Biochemist: The target is an NlpC/P60 domain-containing protein from Alphaproteobacteria, and the site spans its N-terminal helix and nearby loops. The binder is a nanobody, numbered sequentially rather than by an antibody scheme.

Target sequence: MTLHDRIAAEALALVGAPFRLHGRSERTGLDCVGLGALALLRAGVPVHRLPAYRLRGTAPDHAVAALREAGLLPAAEPRPGDILLVRSGPMQLHLMIETSRGLVHAHAGLGRAVLMPPPSPWPLLGRWRCAPREEGS

Starting nanobody: QVQLVESGGGLVQSGDSLRLSCTASGRTSSIFLIGWYRQAPGKRRELVADILKNIDIKYADSVKGRFTISRDNTKDTVYLQMNSLKPEDTAVYYCNAMVPGRSGEYWGKGTQVTVSS

Structure prediction before any mutation:
């Protein structure tokens, strides 16, 4: 199992977890940053400051910086384990995780992490992928 | 750790039905994805059907409408009901389960299904 497959599997494991704005715990709740950070962390990716990050505003700069600090690089072709940065509203950014079963994200309206069918209903601002590294898989 | 034991395979005729069972034991409460793969001679192992928690079920296109996966959580058992079997369904069928963590994938030994025309 590759690192990318493990990230996707950890995201799928989080489907159904409660939503909580600024939440970082599967038990008490996750938002989209918490979901992404926890999936990466459980897959063995050093996430650095990503769990402390708050997604805000219309500019993607800080979200991109946090993803790059966690070691993710821009990618073009879809692959399981990719982190998608999307514009979910005129003043809203959102993160989702690509899996072979669909897109996982923390849904505030439904109050939980959900699995939704592709394609994303929101414009894609960027796709981010862990660089290949040697690991026991 | 998790152990998976399949049963229910056999030799049947085209058009027949079979029901496969997979019983999980060990630390089964952490299983978030469980299902069936199959491998025919000379082919790659392919997903047949799986269950994501109690939320989502996925089937391979080749088995949709003919196969049904189900789960009995009280017995830690997953079933594959295979109806309208065809010779191309001939394969070894493997149970697969995933738990969170680095070494979280487990496989059964497999059960042979052979469908004669």
């Amino acid at each position: 199992m590759t690192l990318h497959d493990r990230i996707a599997a950890e995201a799928l494991a989080l489907v159904g977890a409660p939503f909580r704005l600024h939440g970082r715990s599967e038990r008490t709740g996750l938002d989209c940053v918490g979901l992404g950070a926890l999936a990466l962390l459980r897959a063995g990716v050093p996430v650095h400051r990503l769990p402390a990050y708050r997604l805000r505003g219309t500019a993607p700069d800080h979200a991109v910086a946090a993803l790059r600090e966690a070691g993710l690089l821009p990618a073009a072709e879809p692959r399981p384990g990719d982190i998608l940065l999307v514009r979910s509203g005129p003043m809203q950014l959102h993160l989702m995780i690509e899996t072979s079963r669909g897109l996982v994200h923390a849904h505030a309206g439904l109050g939980r992490a959900v699995l939704m069918p592709p394609p994303s209903p929101w414009p894609l601002l960027g796709r981010w992928r862990c660089a290949p590294r040697e690991e026991g898989s | 750790q998790v152990q998976l034991v399949e049963s229910g395979g056999g030799l049947v005729q085209s058009g027949d039905s079979l029901r496969l069972s997979c019983t999980a034991s060990g630390r089964t409460s952490s299983i978030f994805l469980i299902g069936w793969y199959r491998q025919a001679p000379g082919k790659r192992r392919e997903l047949v059907a799986d269950i994501l928690k109690n939320i989502d079920i996925k089937y391979a296109d080749s088995v949709k409408g003919r196969f049904t996966i189900s789960r009995d959580n009280t017995k830690d058992t997953v079933y594959l009901q295979m109806n309208s079997l065809k010779p191309e369904d001939t394969a070894v069928y493997y149970c697969n389960a995933m738990v969170p963590g680095r070494s979280g994938e487990y496989w059964g030994k497999g059960t042979q299904v052979t469908v004669s025309s």

How do they meet?

Structural biologist: Every structure and binding change here is a computational prediction, not an observation. The nanobody's Phe32, Leu52 and Ile55 cover a hydrophobic patch formed by target Ala9, Leu12, Ala13 and Val15, where its Lys53 hydrogen-bonds to the backbone. Its Asp50 and Asp56 form salt bridges with target Arg101, and CDR3 reaches target Met1 and Glu10.

Biochemist: What does R102F do in CDR3?

Structural biologist: Predicted affinity is lower. Arg102 only brushes target Arg6 and Gly136, yet the variant cannot be placed reliably. Such faint contacts don't explain the loss. The parent sequence, our best so far, stays.

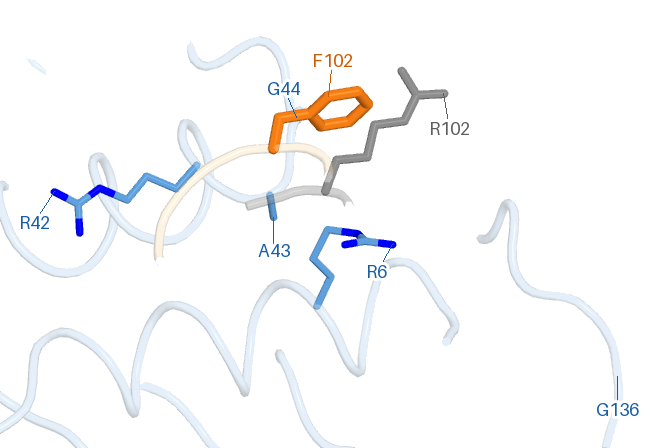
R102F near target Arg6, Arg42 and Gly136, with the old side chain gray, the new one orange and target residues blue. In every panel, a dashed line is a polar contact in that particular model; a bond that most other predictions lack is treated as absent in the text.

Biochemist: And L52Q, in CDR2?

Structural biologist: It lowers predicted affinity and is dropped. Leu52 rests against target Leu12, while glutamine leaves the pose uncertain. A polar amide probably suits that greasy surface poorly.

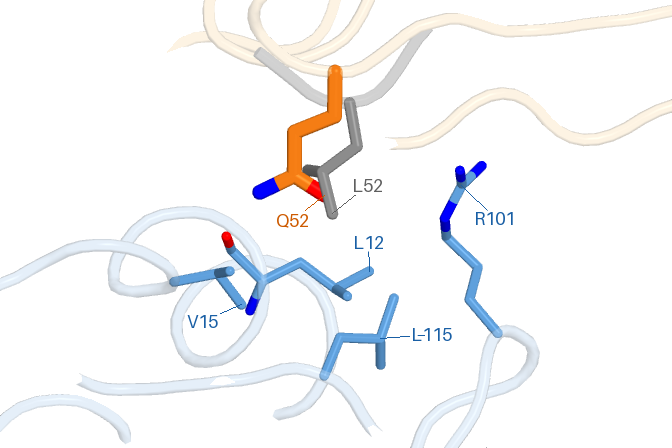
L52Q overlaid on the parent pose, with target Leu12, Val15, Arg101 and Leu115.

Biochemist: What about F32W, in CDR1?

Structural biologist: Predicted affinity is lower, so phenylalanine stays. Its ring lies on target Ala9, Leu12 and Ala13. Tryptophan yields no dependable pose, perhaps because it is too bulky to sit so close to the helix.

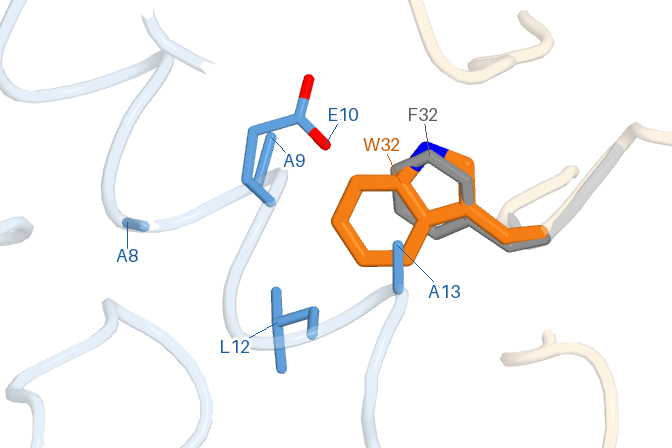
F32W overlaid on the parent pose, with target Ala9, Leu12 and Ala13.

Biochemist: How does G101Y fare in CDR3?

Structural biologist: Predicted affinity is higher, and this becomes the parent sequence. Tyr101 keeps glycine's backbone hydrogen bond to target Glu10, and now packs against and hydrogen-bonds to target Arg42. The backbones of binder Arg102 and Ser103 also gain bonds to Glu10, suggesting that the ring helps seat the loop.

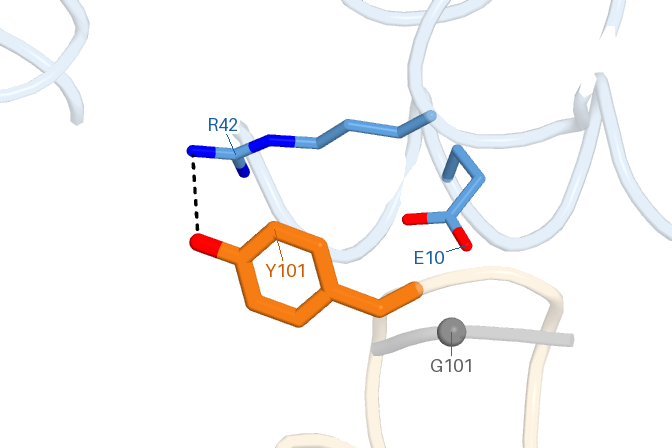
G101Y with target Glu10 and Arg42.

Biochemist: What does R102F do on this background?

Structural biologist: Predicted affinity is essentially unchanged, and arginine is retained. Both residues hydrogen-bond through their backbone to target Glu10 and Arg42 and touch target Gly44. Phenylalanine removes a positive charge near target Arg6 without evident benefit, so the backbone seems to matter most here.

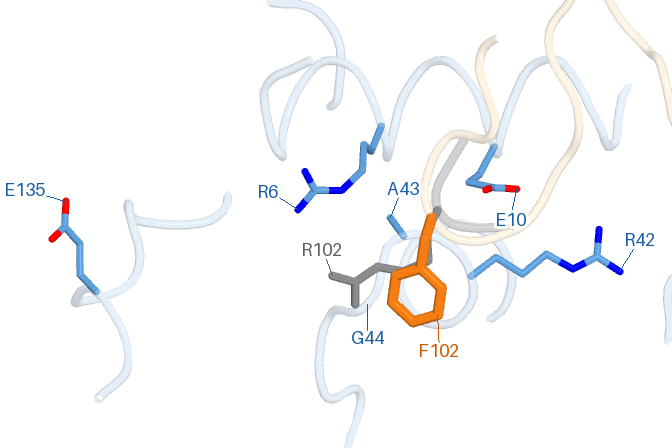
R102F with target Arg6, Glu10, Arg42 and Gly44.

Biochemist: And L33S, in CDR1?

Structural biologist: Predicted affinity is much lower, so leucine stays. Leu33 hardly reaches target Arg101, yet serine leaves no trustworthy pose. A hydrophobic residue may support the nanobody's own loops here, though the contacts don't establish that.

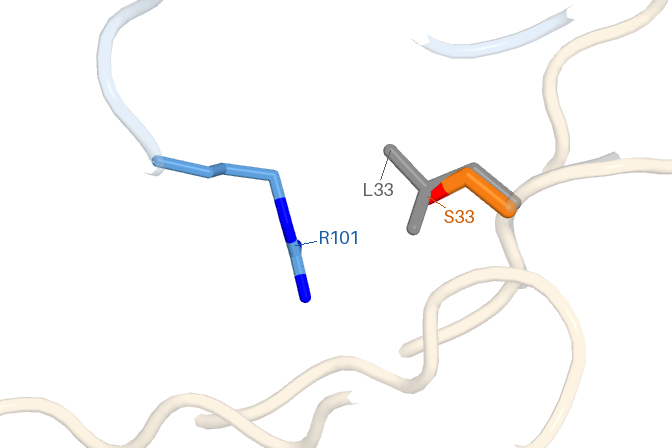
L33S with target Arg101.

Biochemist: What happens with L52E?

Structural biologist: This round gives far lower predicted affinity and is discarded. Leucine packs against target Leu12, whereas the glutamate variant has no convincing placement. Together with glutamine, this suggests that the patch disfavors polar side chains, especially charged ones.

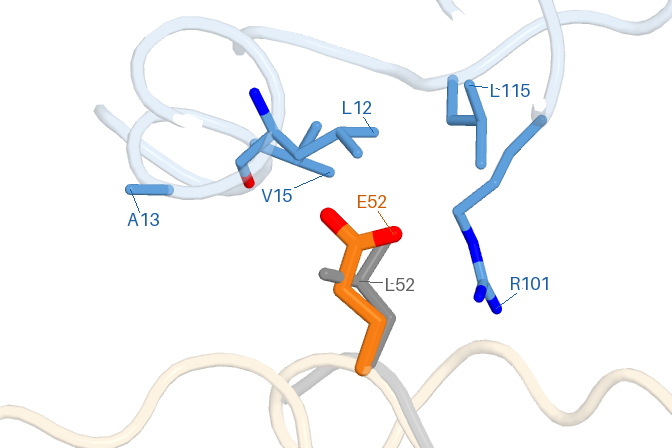
L52E overlaid on the parent pose, with target Leu12, Val15 and Arg101.

Biochemist: How about G104T, in CDR3?

Structural biologist: Predicted affinity is higher, so Thr104 joins the parent sequence. Neither residue makes a lasting target contact. Threonine might restrict the loop's flexibility, but that is conjecture.

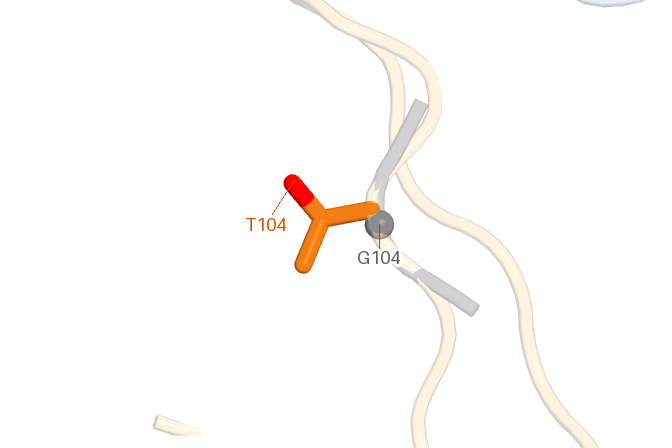
G104T, with no target residue close enough to draw.

Biochemist: And K58I, in CDR2?

Structural biologist: It makes predicted affinity much lower, and lysine stays. Both side chains lean on target Arg101, so packing doesn't explain it. Lysine's polar tip may matter, since it bonds to the backbone of target Ser100 in the starting design.

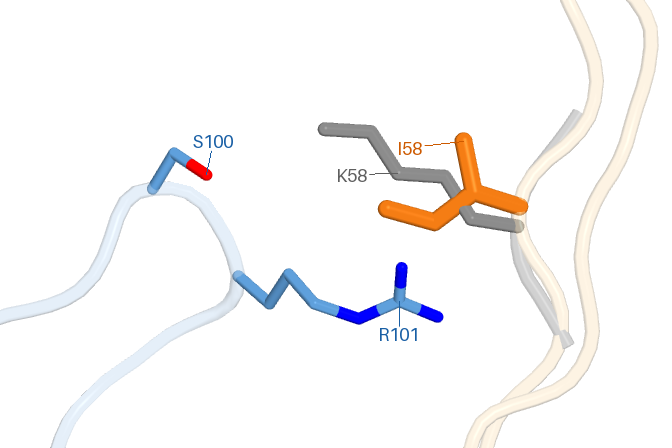
K58I with target Ser100 and Arg101.

Biochemist: What comes of L33I+E105Q, in CDR1 and CDR3?

Structural biologist: Predicted affinity is higher, and both are carried forward. Ile33, like leucine, only grazes target Arg101, while Gln105 loses most of glutamate's packing on target Met1. Elsewhere, binder Leu52 gains packing on Arg101, and binder Lys58 gains a hydrogen bond to target Ser100. CDR2 may sit more snugly, but neither change can be credited alone.

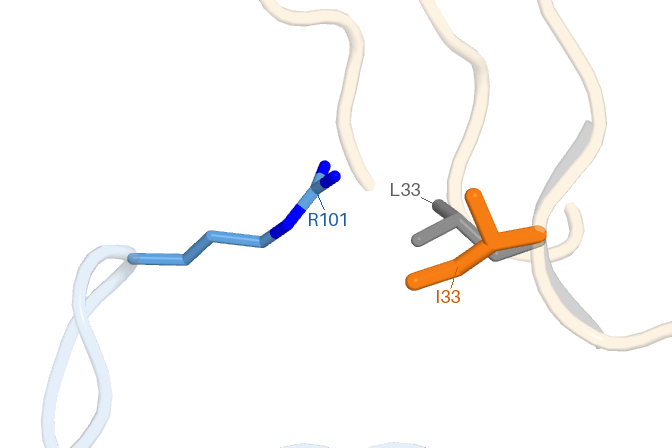
L33I with target Arg101.

Biochemist: What does K58D do?

Structural biologist: Predicted affinity is far lower, leaving the parent sequence in place. Aspartate loses lysine's bond to target Ser100 and scarcely meets target Arg101. The pose shifts, costing binder Leu52 its packing on Arg101, Lys53 its packing on target Ala13, and Ser103 its bond to target Arg6. Both replacements tried at 58 are shorter and lack the amine, so reach and hydrogen bonding may count.

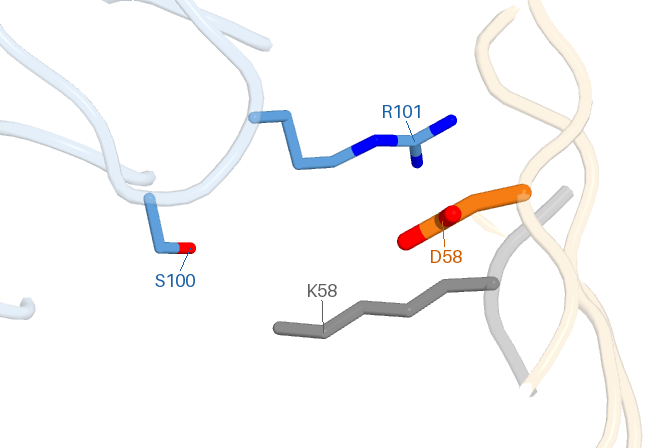
K58D with target Ser100 and Arg101.

Biochemist: And D56S+R102E, in CDR2 and CDR3?

Structural biologist: The pair has much lower predicted affinity and is set aside. In the parent sequence, Asp56 forms a salt bridge with target Arg101 and Arg102 lies near target Arg6. Glutamate might seem to complement Arg6, but no reliable pose emerges. Losing the bridge is a plausible cause, though this round cannot separate the changes.

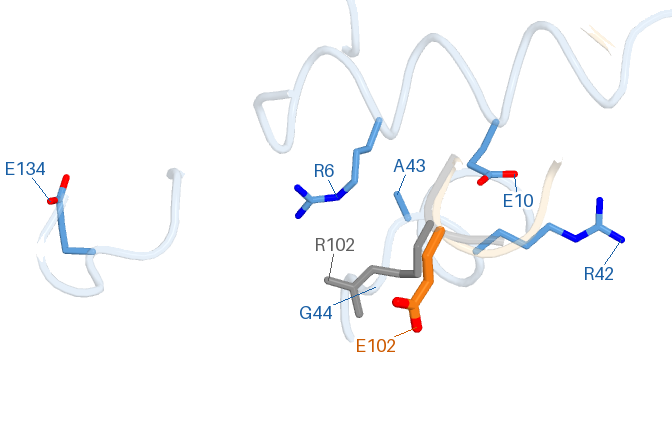
R102E with target Arg6, Glu10, Arg42 and Gly44.

Biochemist: How does S103R fare in CDR3?

Structural biologist: Predicted affinity is sharply lower, so serine remains. Ser103 nestles against target Met1 and Arg6, hydrogen-bonding to the Arg6 backbone and to target Glu10. Arginine keeps only the Arg6 packing, and binder Arg102 loses its contact with target Gly44. Binder Asp56 gains a backbone bond to target Arg101, apparently too little to compensate. A small hydroxyl seems to fit where a long cation cannot.

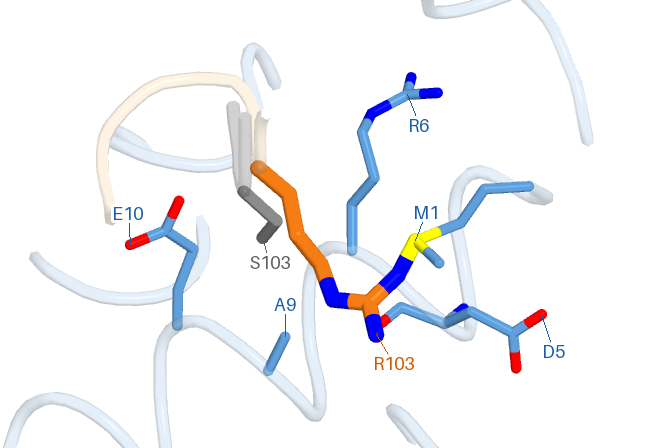
S103R with target Met1, Arg6 and Glu10.

Biochemist: What about D50N+R102L, in CDR2 and CDR3?

Structural biologist: Predicted affinity is far lower, and neither is kept. Binder Asp50 pairs with target Arg101, and the Arg102 backbone bonds to target Glu10 and Arg42; the variant's placement is unresolved. Neutral asparagine cannot form the salt bridge, but leucine may share the blame.

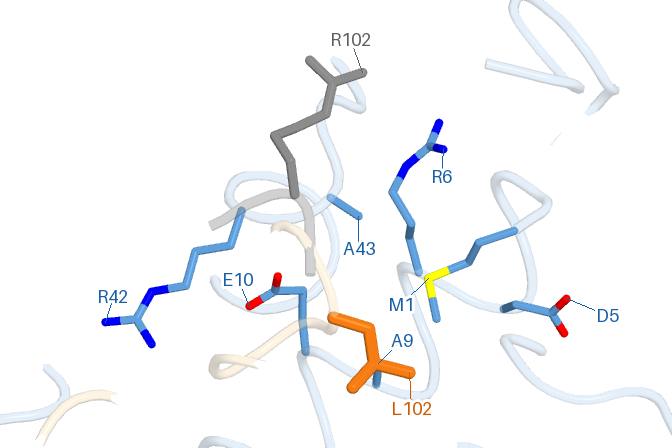
R102L overlaid on the parent pose, with target Arg6, Glu10 and Arg42.

Biochemist: And R102P?

Structural biologist: It gives much lower predicted affinity and is rejected. Arginine's backbone bonds to target Glu10 and Arg42 and its packing on Gly44 give way to a glancing contact with Glu10. Binder Tyr101 loses its bond to Arg42, and Ser103 its hold on target Arg6, although Asp56 gains a backbone bond to target Arg101. Proline has no amide hydrogen and constrains the chain, which probably disrupts this network.

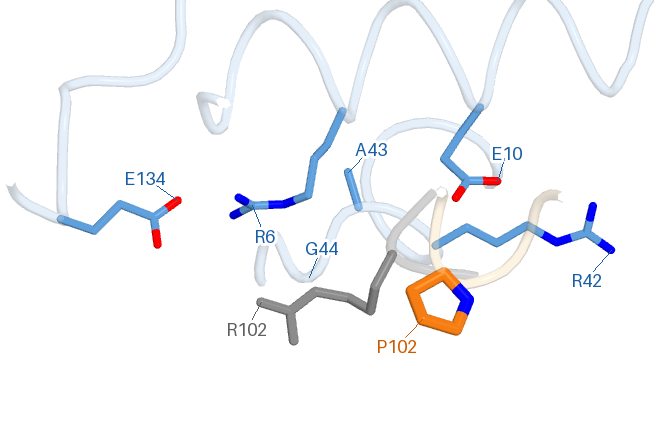
R102P with target Arg6, Glu10, Arg42 and Gly44.

Biochemist: Which design is best overall?

Structural biologist: The one carrying L33I+G101Y+G104T+E105Q, with a confidently modelled interface and far higher predicted affinity than the start.

Final nanobody: QVQLVESGGGLVQSGDSLRLSCTASGRTSSIFIIGWYRQAPGKRRELVADILKNIDIKYADSVKGRFTISRDNTKDTVYLQMNSLKPEDTAVYYCNAMVPYRSTQYWGKGTQVTVSS

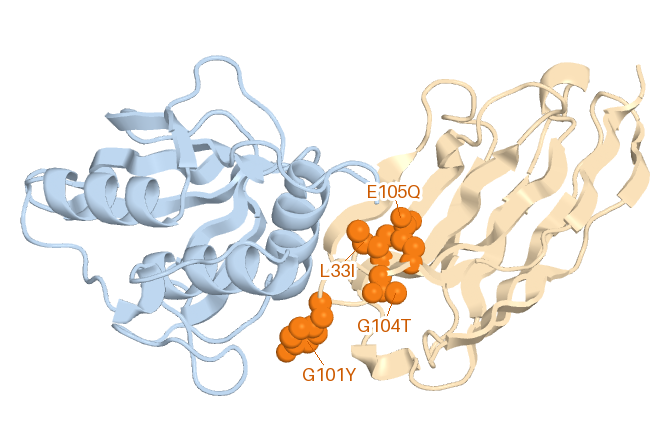
The final complex, with the target pale blue, the binder pale orange and side chains differing from the start as orange spheres.

Biochemist: So what does this target want from a binder?

Structural biologist: The predictions favor hydrophobic cover around target Leu12, from binder Phe32 and Leu52. Around target Ser100 and Arg101, they favor a long, hydrogen-bonding Lys58 and the acidic Asp50 and Asp56, though neither acid is changed alone. Binder Lys53, Ile55, Met98 and Pro100 also make contacts but are untested.

In CDR3, they favor tyrosine at 101 against target Arg42, a small hydroxyl at 103, and a backbone from 101 to 103 free to bond with target Glu10. Threonine at 104 and the Ile33 and Gln105 pair appear to help indirectly. They disfavor tryptophan at 32, serine at 33, polar residues at 52, isoleucine or aspartate at 58, proline at 102 and arginine at 103.